The target is a nucleic acid-binding domain protein from Leptospira interrogans.

Target sequence: MEDSKPLSVSEVTRIIKNLISGSKDLKNIWVRGEISNYSKASSGHIYFSLKDAGSLIRCTFFNYSNKNYSGKPLSDGKEIQVYGTITLYEAGGSYNLNVTRVEELGQGDILLQIEKLKQKLAVEGIFDPEKKEEFHLFQKR

Starting minibinder: NEEEEEEEEEKEIRFVVHVPANQLREALEEGDEDRAREKLEHMRIAMLSYKSLSGRRFFLEVLKKKDPEAYEAFIRFLREQ

The two are predicted to dock like this:
Amino acid sequence: MEDSKPLSVSEVTRIIKNLISGSKDLKNIWVRGEISNYSKASSGHIYFSLKDAGSLIRCTFFNYSNKNYSGKPLSDGKEIQVYGTITLYEAGGSYNLNVTRVEELGQGDILLQIEKLKQKLAVEGIFDPEKKEEFHLFQKR
Amino acid sequence: NEEEEEEEEEKEIRFVVHVPANQLREALEEGDEDRAREKLEHMRIAMLSYKSLSGRRFFLEVLKKKDPEAYEAFIRFLREQ
């Protein structure tokens, strides 16, 4: 009884902030989803939600990051992948994905490029030049 | 009207400041000077996107209230530019 006193709202918020900032699973991550509620402020900061069938997360793509984006225009309904870090807005009691890079799904899709690279590396290992004798194994039925 | 536009700008500034300020704090605590300088540059770019003197002053006021040490680091960074 005497060893449990109420925490302040600020103390609880700090605990949540520390849990979020201490998690490697929430820093420098790629997240895929569909854009909704896109807006760009006059300051140049971009705001949108990223959603899938089960969940939605609010994203910020601030001007110092989005000035480097050279892909197709972002708009509602587009599927994209974003790179960023989960942050807590303490004063508002909300969390956001702070986006620093955006890649489109489809053409120029970074996940597709990575997947193609992985496939290329695997094929190159199979066709090692010193494995000419094993070439007959691939031709056996 | 101007009063409504200033209130919306101030709301955005309060939100915008917190991300690079928290990230700067983390970089400083980790001794990562390169990331700290990157976050100071992010702050500079974000602040300068507000063209009015009042917007830029409010940005600095929010930062100072949030993290006085980050504020002092940012002021020093700006003077070196």

All structures and binding effects here come from computation, not measurement.

Problem. What is the expected effect of P20L/H42N/E61R on binding? In the binder, Pro20 (helix 1) grazes target Tyr64, His42 (helix 2) packs against it, and Glu61 (helix 3) has no steady contact.

Solution. Binding is expected to improve, and this mutant becomes the working design. Leu20 packs on target Phe62 and Tyr64, Asn42 keeps the Tyr64 contact, and Arg61 stays uninvolved, though binder Gln23 loses its hydrogen bond to target Asn98. Leucine plausibly suits both the helix and the aromatic patch better than proline.

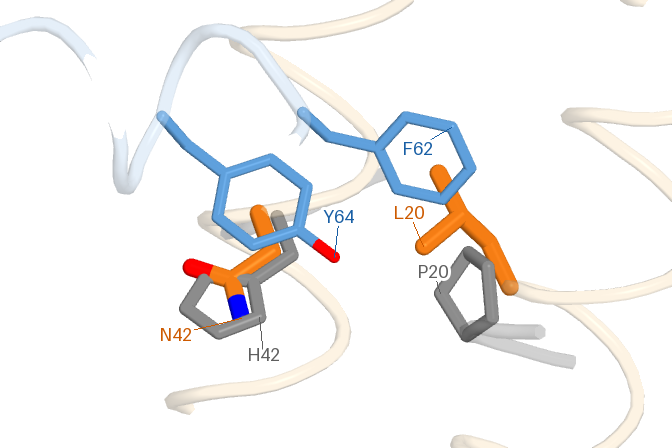
P20L/H42N beside target Phe62 and Tyr64, with old side chains gray, new ones orange and target residues blue. In every panel, a dashed line is a polar contact in that particular model; some don't hold up in repeat predictions, and the text doesn't count them.

Problem. Is F15L/I45L/A46L likely to hurt the interaction? Phe15 in helix 1 lies against target Tyr47, Thr60, Phe62, Tyr89 and Asn96. In helix 2, Ile45 packs on target Tyr64, while Ala46 brushes His45, Asn63 and Tyr64.

Solution. Yes, it likely hurts badly, and the mutant is discarded. No reliable complex emerges, so contacts cannot show which mutation is responsible.

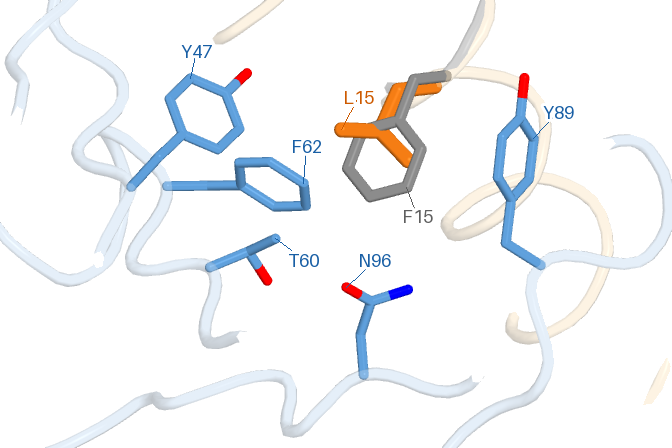
F15L overlaid on the earlier pose, with target Tyr47, Phe62 and Tyr89.

Problem. How does H18S/N22D/Y50F change affinity? In helix 1, His18 packs on target Tyr89 and Glu90, and both it and Asn22 hydrogen-bond to Glu90. The binder's loop residue Tyr50 touches target Ser43.

Solution. It probably raises it, and all three mutations are kept. Ser18 retains Tyr89, Phe50 adds target His45, and Asp22 forms a salt bridge with target Lys17. Binder Lys66 also pairs with Glu90. These gains may outweigh the lost hydrogen bonds and Asp22's closeness to the like-charged Glu90.

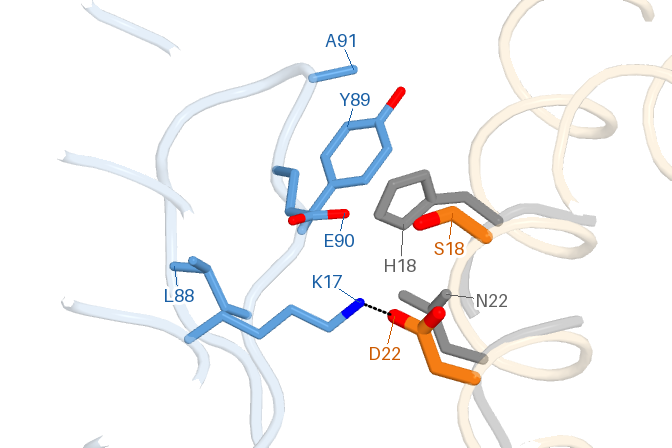
H18S/N22D with target Lys17, Tyr89 and Glu90.

Problem. Does A46Y/F50H damage the interface? Binder Ala46 now rests on target Tyr64, and Phe50 on target Ser43 and His45.

Solution. Yes, binding likely suffers greatly, and the working design stands. The complex cannot be placed with confidence. Tyrosine may be too large for alanine's space, though the more polar His50 could also contribute.

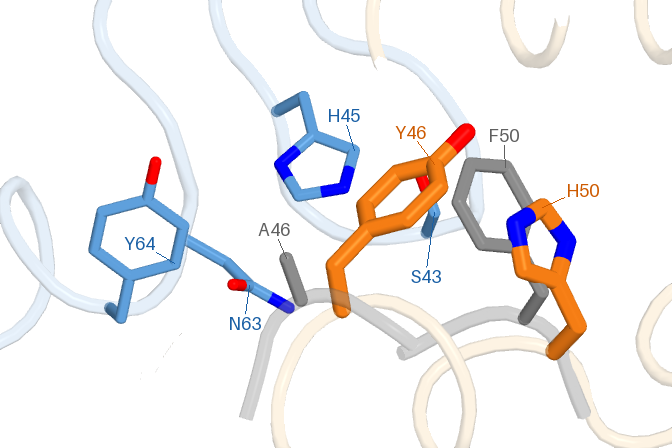
A46Y/F50H with target Ser43, His45, Asn63 and Tyr64.

Problem. Does S18Y/L20Y/I45Y compromise recognition? Binder Ser18 touches target Tyr89, Leu20 touches Phe62 and Tyr64, and Ile45 touches Tyr64.

Solution. Yes, predicted recognition is severely compromised, so nothing is kept. Tyr18 extends to target Glu90 and Ala91, and Tyr45 to Asn63 and Lys67. However, binder positions 20 and 46 lose target Tyr64, and Phe50 loses His45. The bulky rings may gain peripheral contacts at the expense of central fit.

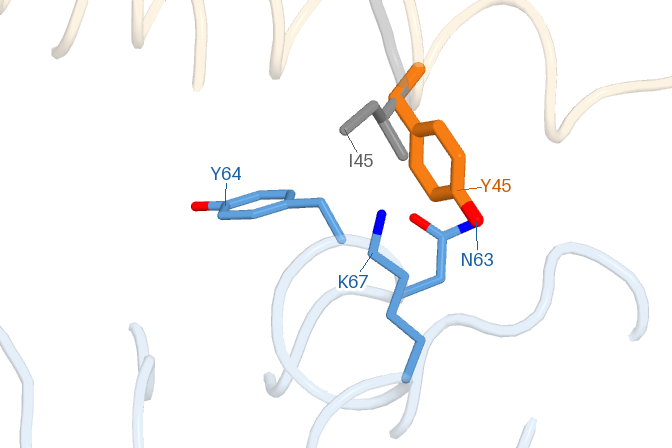
I45Y with target Asn63, Tyr64 and Lys67.

Problem. What should F15Q/S49G do to binding? Binder Phe15 covers target Tyr47, Thr60, Tyr89 and Asn96, and Ser49 in helix 2 hydrogen-bonds to target His45.

Solution. It is expected to enhance binding, and becomes the working design. Gln15 keeps only Tyr89, and Gly49 makes little contact. Yet the backbones of binder Ile45 and Ala46 now hydrogen-bond to target Asn63 and His45 respectively, and Gln23 regains Asn98. Removing the serine side chain may let helix 2 settle closer.

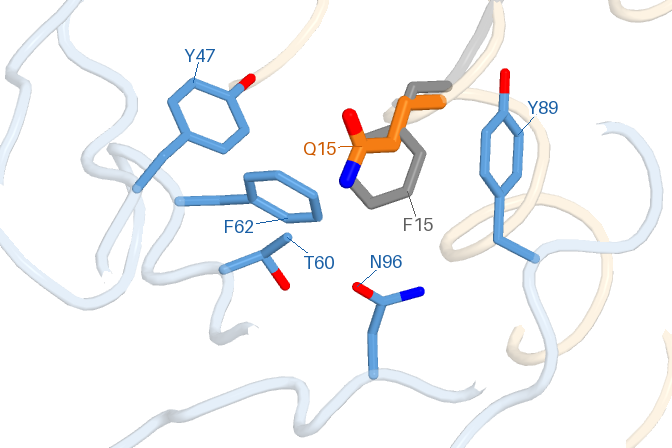
F15Q with target Tyr47, Thr60, Phe62, Tyr89 and Asn96.

Problem. Is D22E/E26K/G49L likely to hurt the interaction? In helix 1, Asp22 and Glu26 form salt bridges with target Lys17 and Lys27 respectively. Binder Gly49 skims target Ser42, Ser43 and Asn63.

Solution. Yes, the predicted harm is large, and the mutant is dropped. Its placement is uncertain, but Lys26 would face a like charge and Leu49 could crowd the target's loop.

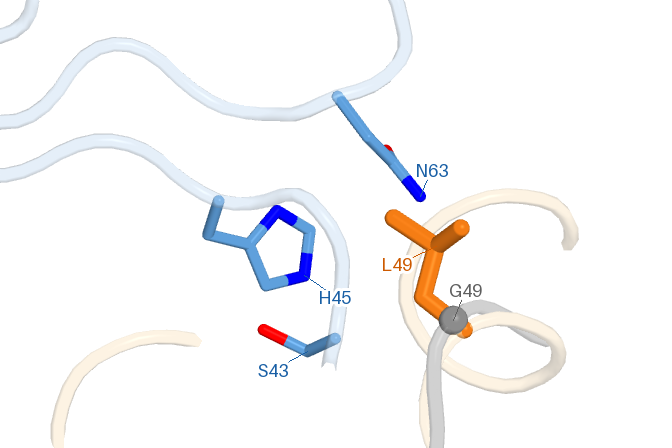
G49L overlaid on the earlier pose, with target Ser43, His45 and Asn63.

Problem. How does S18F/N42W change affinity? Binder Ser18 sits against target Tyr89, and Asn42 against target Tyr64.

Solution. It probably lowers it sharply, and neither mutation is kept. No dependable binding arrangement appears. Large rings may not fit here, even beside aromatic partners.

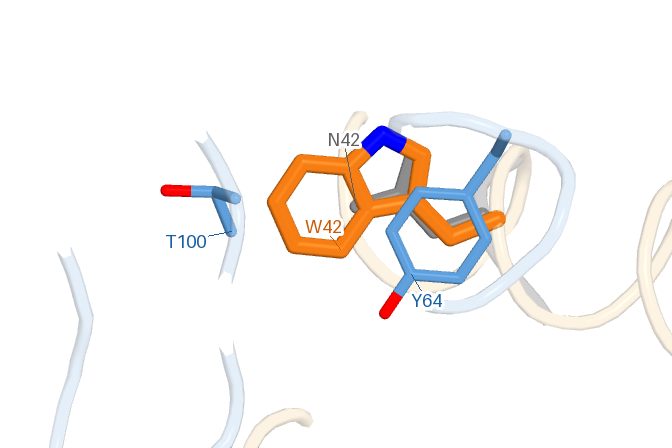
N42W overlaid on the earlier pose, with target Tyr64 and Thr100.

Problem. Does E12D/Q15F/L53P damage the interface? Glu12 in helix 1 hydrogen-bonds to target Ser43 and Tyr47 and packs on the latter. Binder Gln15 touches target Tyr89, while Leu53 in helix 3 has no lasting contact.

Solution. No, binding likely holds about level, so the working design stays. Asp12 preserves glutamate's contacts, and Pro53 makes no steady ones. Phe15 recovers its broad packing without evident benefit, suggesting that this ring is optional.

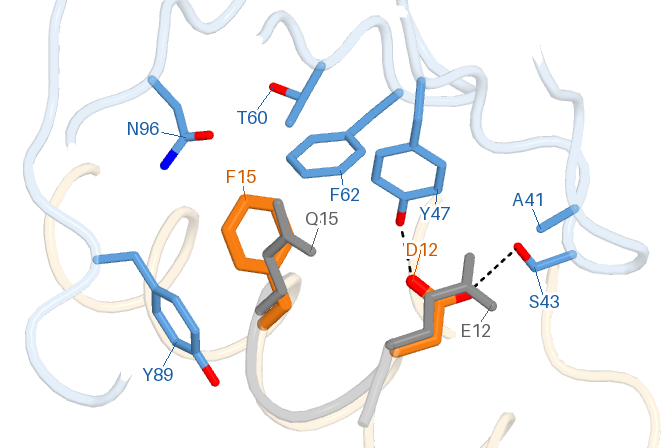
E12D/Q15F with target Ser43, Tyr47, Phe62 and Tyr89.

Problem. Does E26G/G49P compromise recognition? Binder Glu26 pairs with target Lys27, and Gly49 lightly touches target Ser42, Ser43 and Asn63.

Solution. Yes, recognition is predicted to fall steeply, and the mutant is set aside without a trustworthy model of its complex. Gly26 cannot form the salt bridge, and proline may distort helix 2.

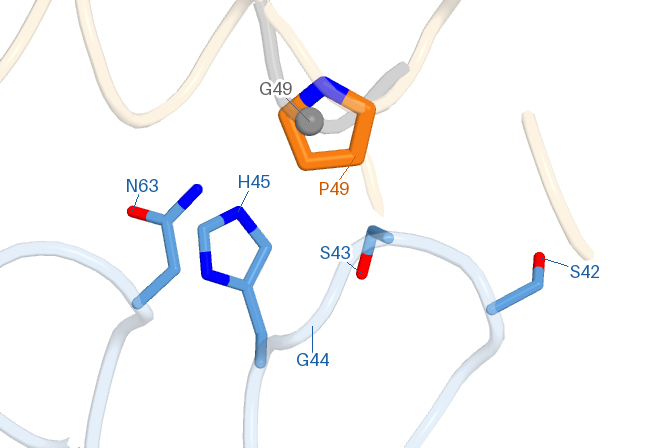
G49P overlaid on the earlier pose, with target Ser42, Ser43 and Asn63.

Problem. What effect is expected from K11A/V19I? In helix 1, Lys11 grazes target Tyr89, and Val19 packs on target Phe62 and Asn98.

Solution. Binding is expected to improve, and both mutations join the working design. Ala11 has no steady contact, while Ile19 also reaches target Thr60. Its extra carbon may cover the target's strand surface better, although neither mutation is tested alone.

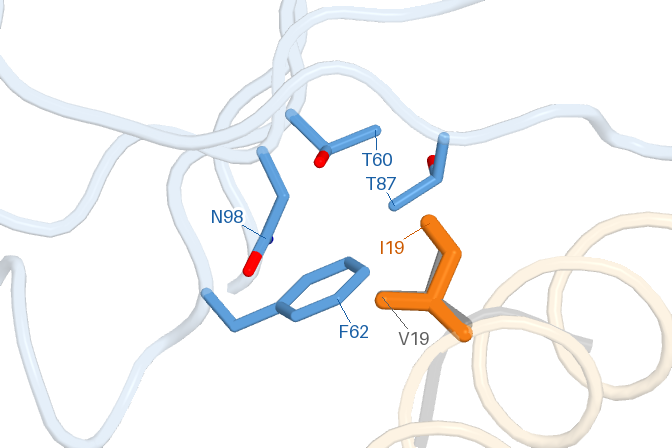
V19I with target Thr60, Phe62 and Asn98.

Problem. Is R14K/I19V likely to hurt the interaction? Arg14 in helix 1 brushes target Tyr89, and binder Ile19 meets target Thr60, Phe62 and Asn98.

Solution. No, the interaction probably stays about the same, as does the working design. Lys14 remains marginal and Val19 gives up Thr60, so that contact seems to matter little.

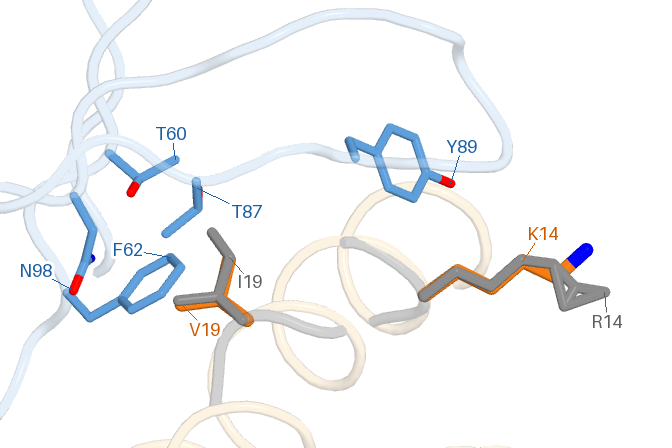
R14K/I19V with target Thr60, Phe62, Tyr89 and Asn98.

Problem. How does E12M/N42V change affinity? Binder Glu12 hydrogen-bonds to target Ser43 and Tyr47, and Asn42 leans on target Tyr64.

Solution. It probably lowers it greatly, and the mutant is rejected. The binder finds no convincing position. Methionine cannot reproduce the carboxylate's hydrogen bonds, and branched valine may suit helix 2 poorly.

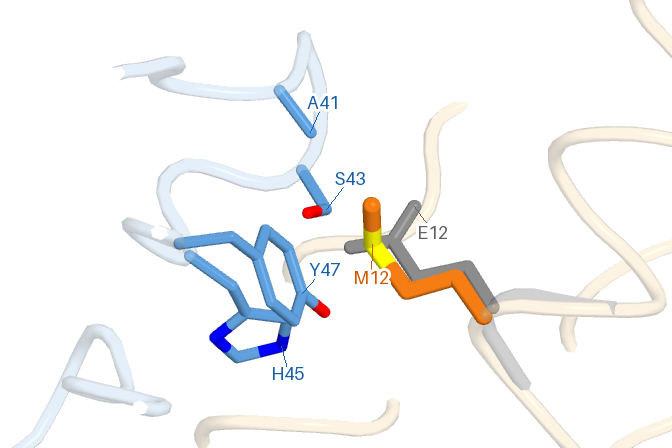
E12M overlaid on the earlier pose, with target Ser43 and Tyr47.

Problem. Does L20F/A46K damage the interface? Binder Leu20 packs on target Phe62 and Tyr64. Ala46 also touches Tyr64, and its backbone bonds to target His45.

Solution. Yes, binding likely suffers heavily, so neither is adopted. The modelled complex is unreliable, but both replacements are larger and could push the helices off this patch.

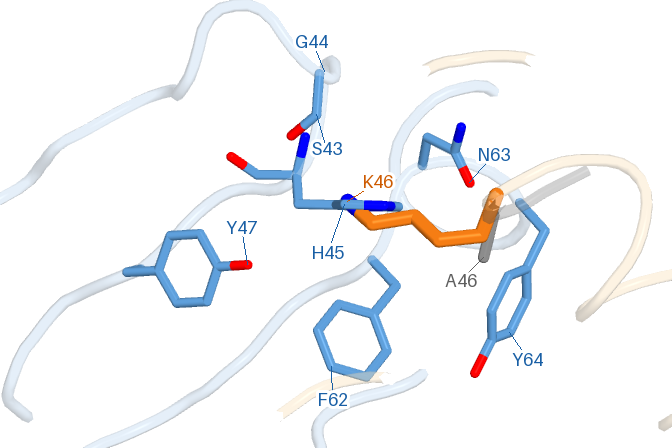
A46K overlaid on the earlier pose, with target His45, Asn63 and Tyr64.

Problem. Does N42W/G49Q/F50H compromise recognition? Binder Asn42 touches target Tyr64, Gly49 skims Ser42, Ser43 and Asn63, and Phe50 packs on Ser43 and His45.

Solution. Yes, predicted recognition is far poorer, and the working design remains. Trp42 adds target Thr100 and Gln49 packs on Asn63, but His50 loses steady contact. Binder Ile19 loses target Thr60, Leu20 loses Phe62, and Ile45 loses its backbone bond to Asn63. Added bulk may be prying the surfaces apart.

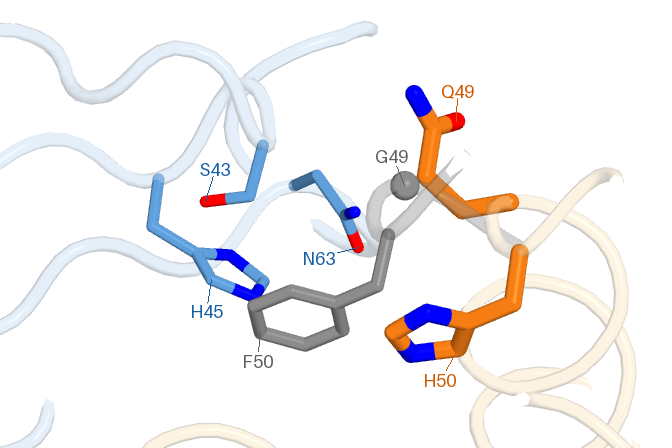
G49Q/F50H with target Ser43, His45 and Asn63.

Problem. What should L20V/A46R do to binding? Binder Leu20 spans target Phe62 and Tyr64, while Ala46 sits against target Tyr64 and His45.

Solution. It is expected to diminish binding greatly, and is discarded. No credible complex is found. Arginine may overfill position 46, and valine may fall short of the aromatic rings.

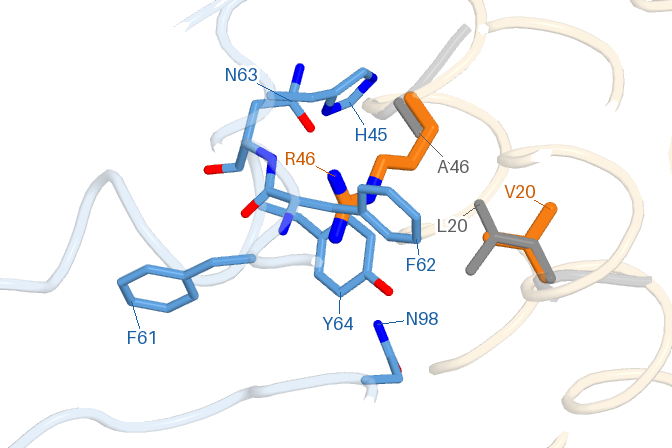
L20V/A46R overlaid on the earlier pose, with target His45, Phe62 and Tyr64.

Problem. Is I19V/L20I likely to hurt the interaction? Binder Ile19 contacts target Thr60, Phe62 and Asn98, and Leu20 contacts Phe62 and Tyr64.

Solution. No, it probably changes little, and the working design is retained. Val19 again loses Thr60, while Ile20 keeps both aromatic partners. Similar aliphatic side chains appear interchangeable here.

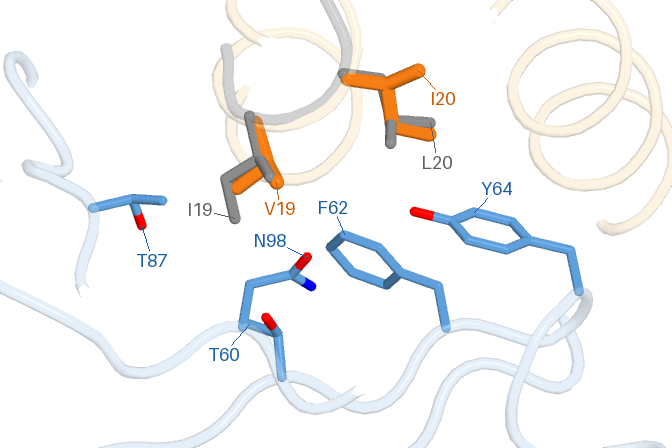
I19V/L20I with target Thr60, Phe62, Tyr64 and Asn98.

Problem. How does A11Y/Q15V/A46I change affinity? Binder Ala11 has no steady partner, Gln15 touches target Tyr89, and Ala46 lies against target His45 and Tyr64.

Solution. It probably lowers it severely, and nothing is kept. No well-defined complex results. Crowding at position 46 is again plausible, though the other mutations may contribute.

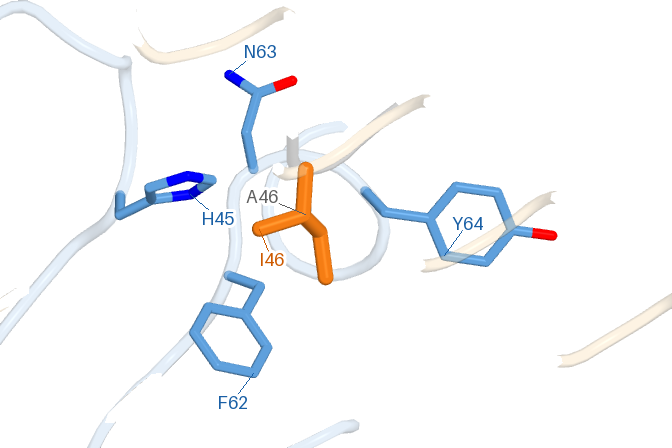
A46I with target His45, Phe62, Asn63 and Tyr64.

The best design is the one reached with K11A/V19I, carrying K11A/F15Q/H18S/V19I/P20L/N22D/H42N/S49G/Y50F/E61R overall. It is predicted to bind far better than the start, with a confidently modelled interface.

Final sequence: NEEEEEEEEEAEIRQVVSILADQLREALEEGDEDRAREKLENMRIAMLGFKSLSGRRFFLRVLKKKDPEAYEAFIRFLREQ

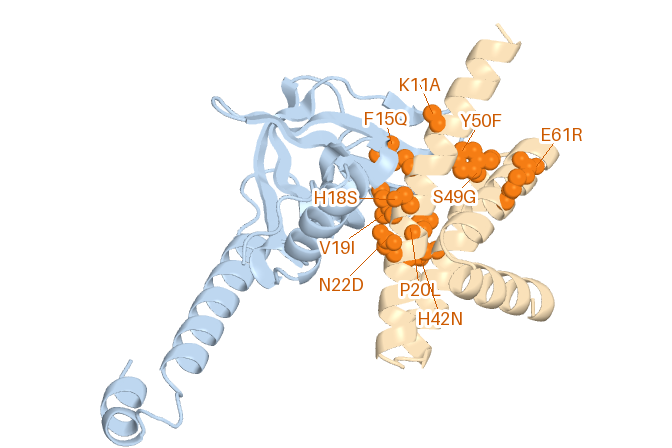
The final complex, with the target pale blue, the binder pale orange and changed side chains as orange spheres.

The predictions favor medium aliphatic side chains against the target's Phe62 and Tyr64: isoleucine or valine at binder position 19, and leucine or isoleucine at 20. They favor a compact helix 2, with Asn42, Ile45, Ala46 and Gly49, whose backbone can bond to target His45 and Asn63, followed by Phe50 against target Ser43 and His45.

Around this core, they favor glutamate or aspartate at binder position 12 for target Ser43 and Tyr47, Gln23 for target Asn98, and acids at 22 and 26 for target Lys17 and Lys27. Beside target Tyr89, serine suits position 18, and either glutamine or phenylalanine serves at 15.

The main things to avoid are larger residues at binder positions 46 and 49, large aromatic rings at 18, 20 and 42, histidine at 50, and loss of the acids at 12 and 26. Each comes only alongside other mutations, so these warnings are inferred from patterns across the mutants.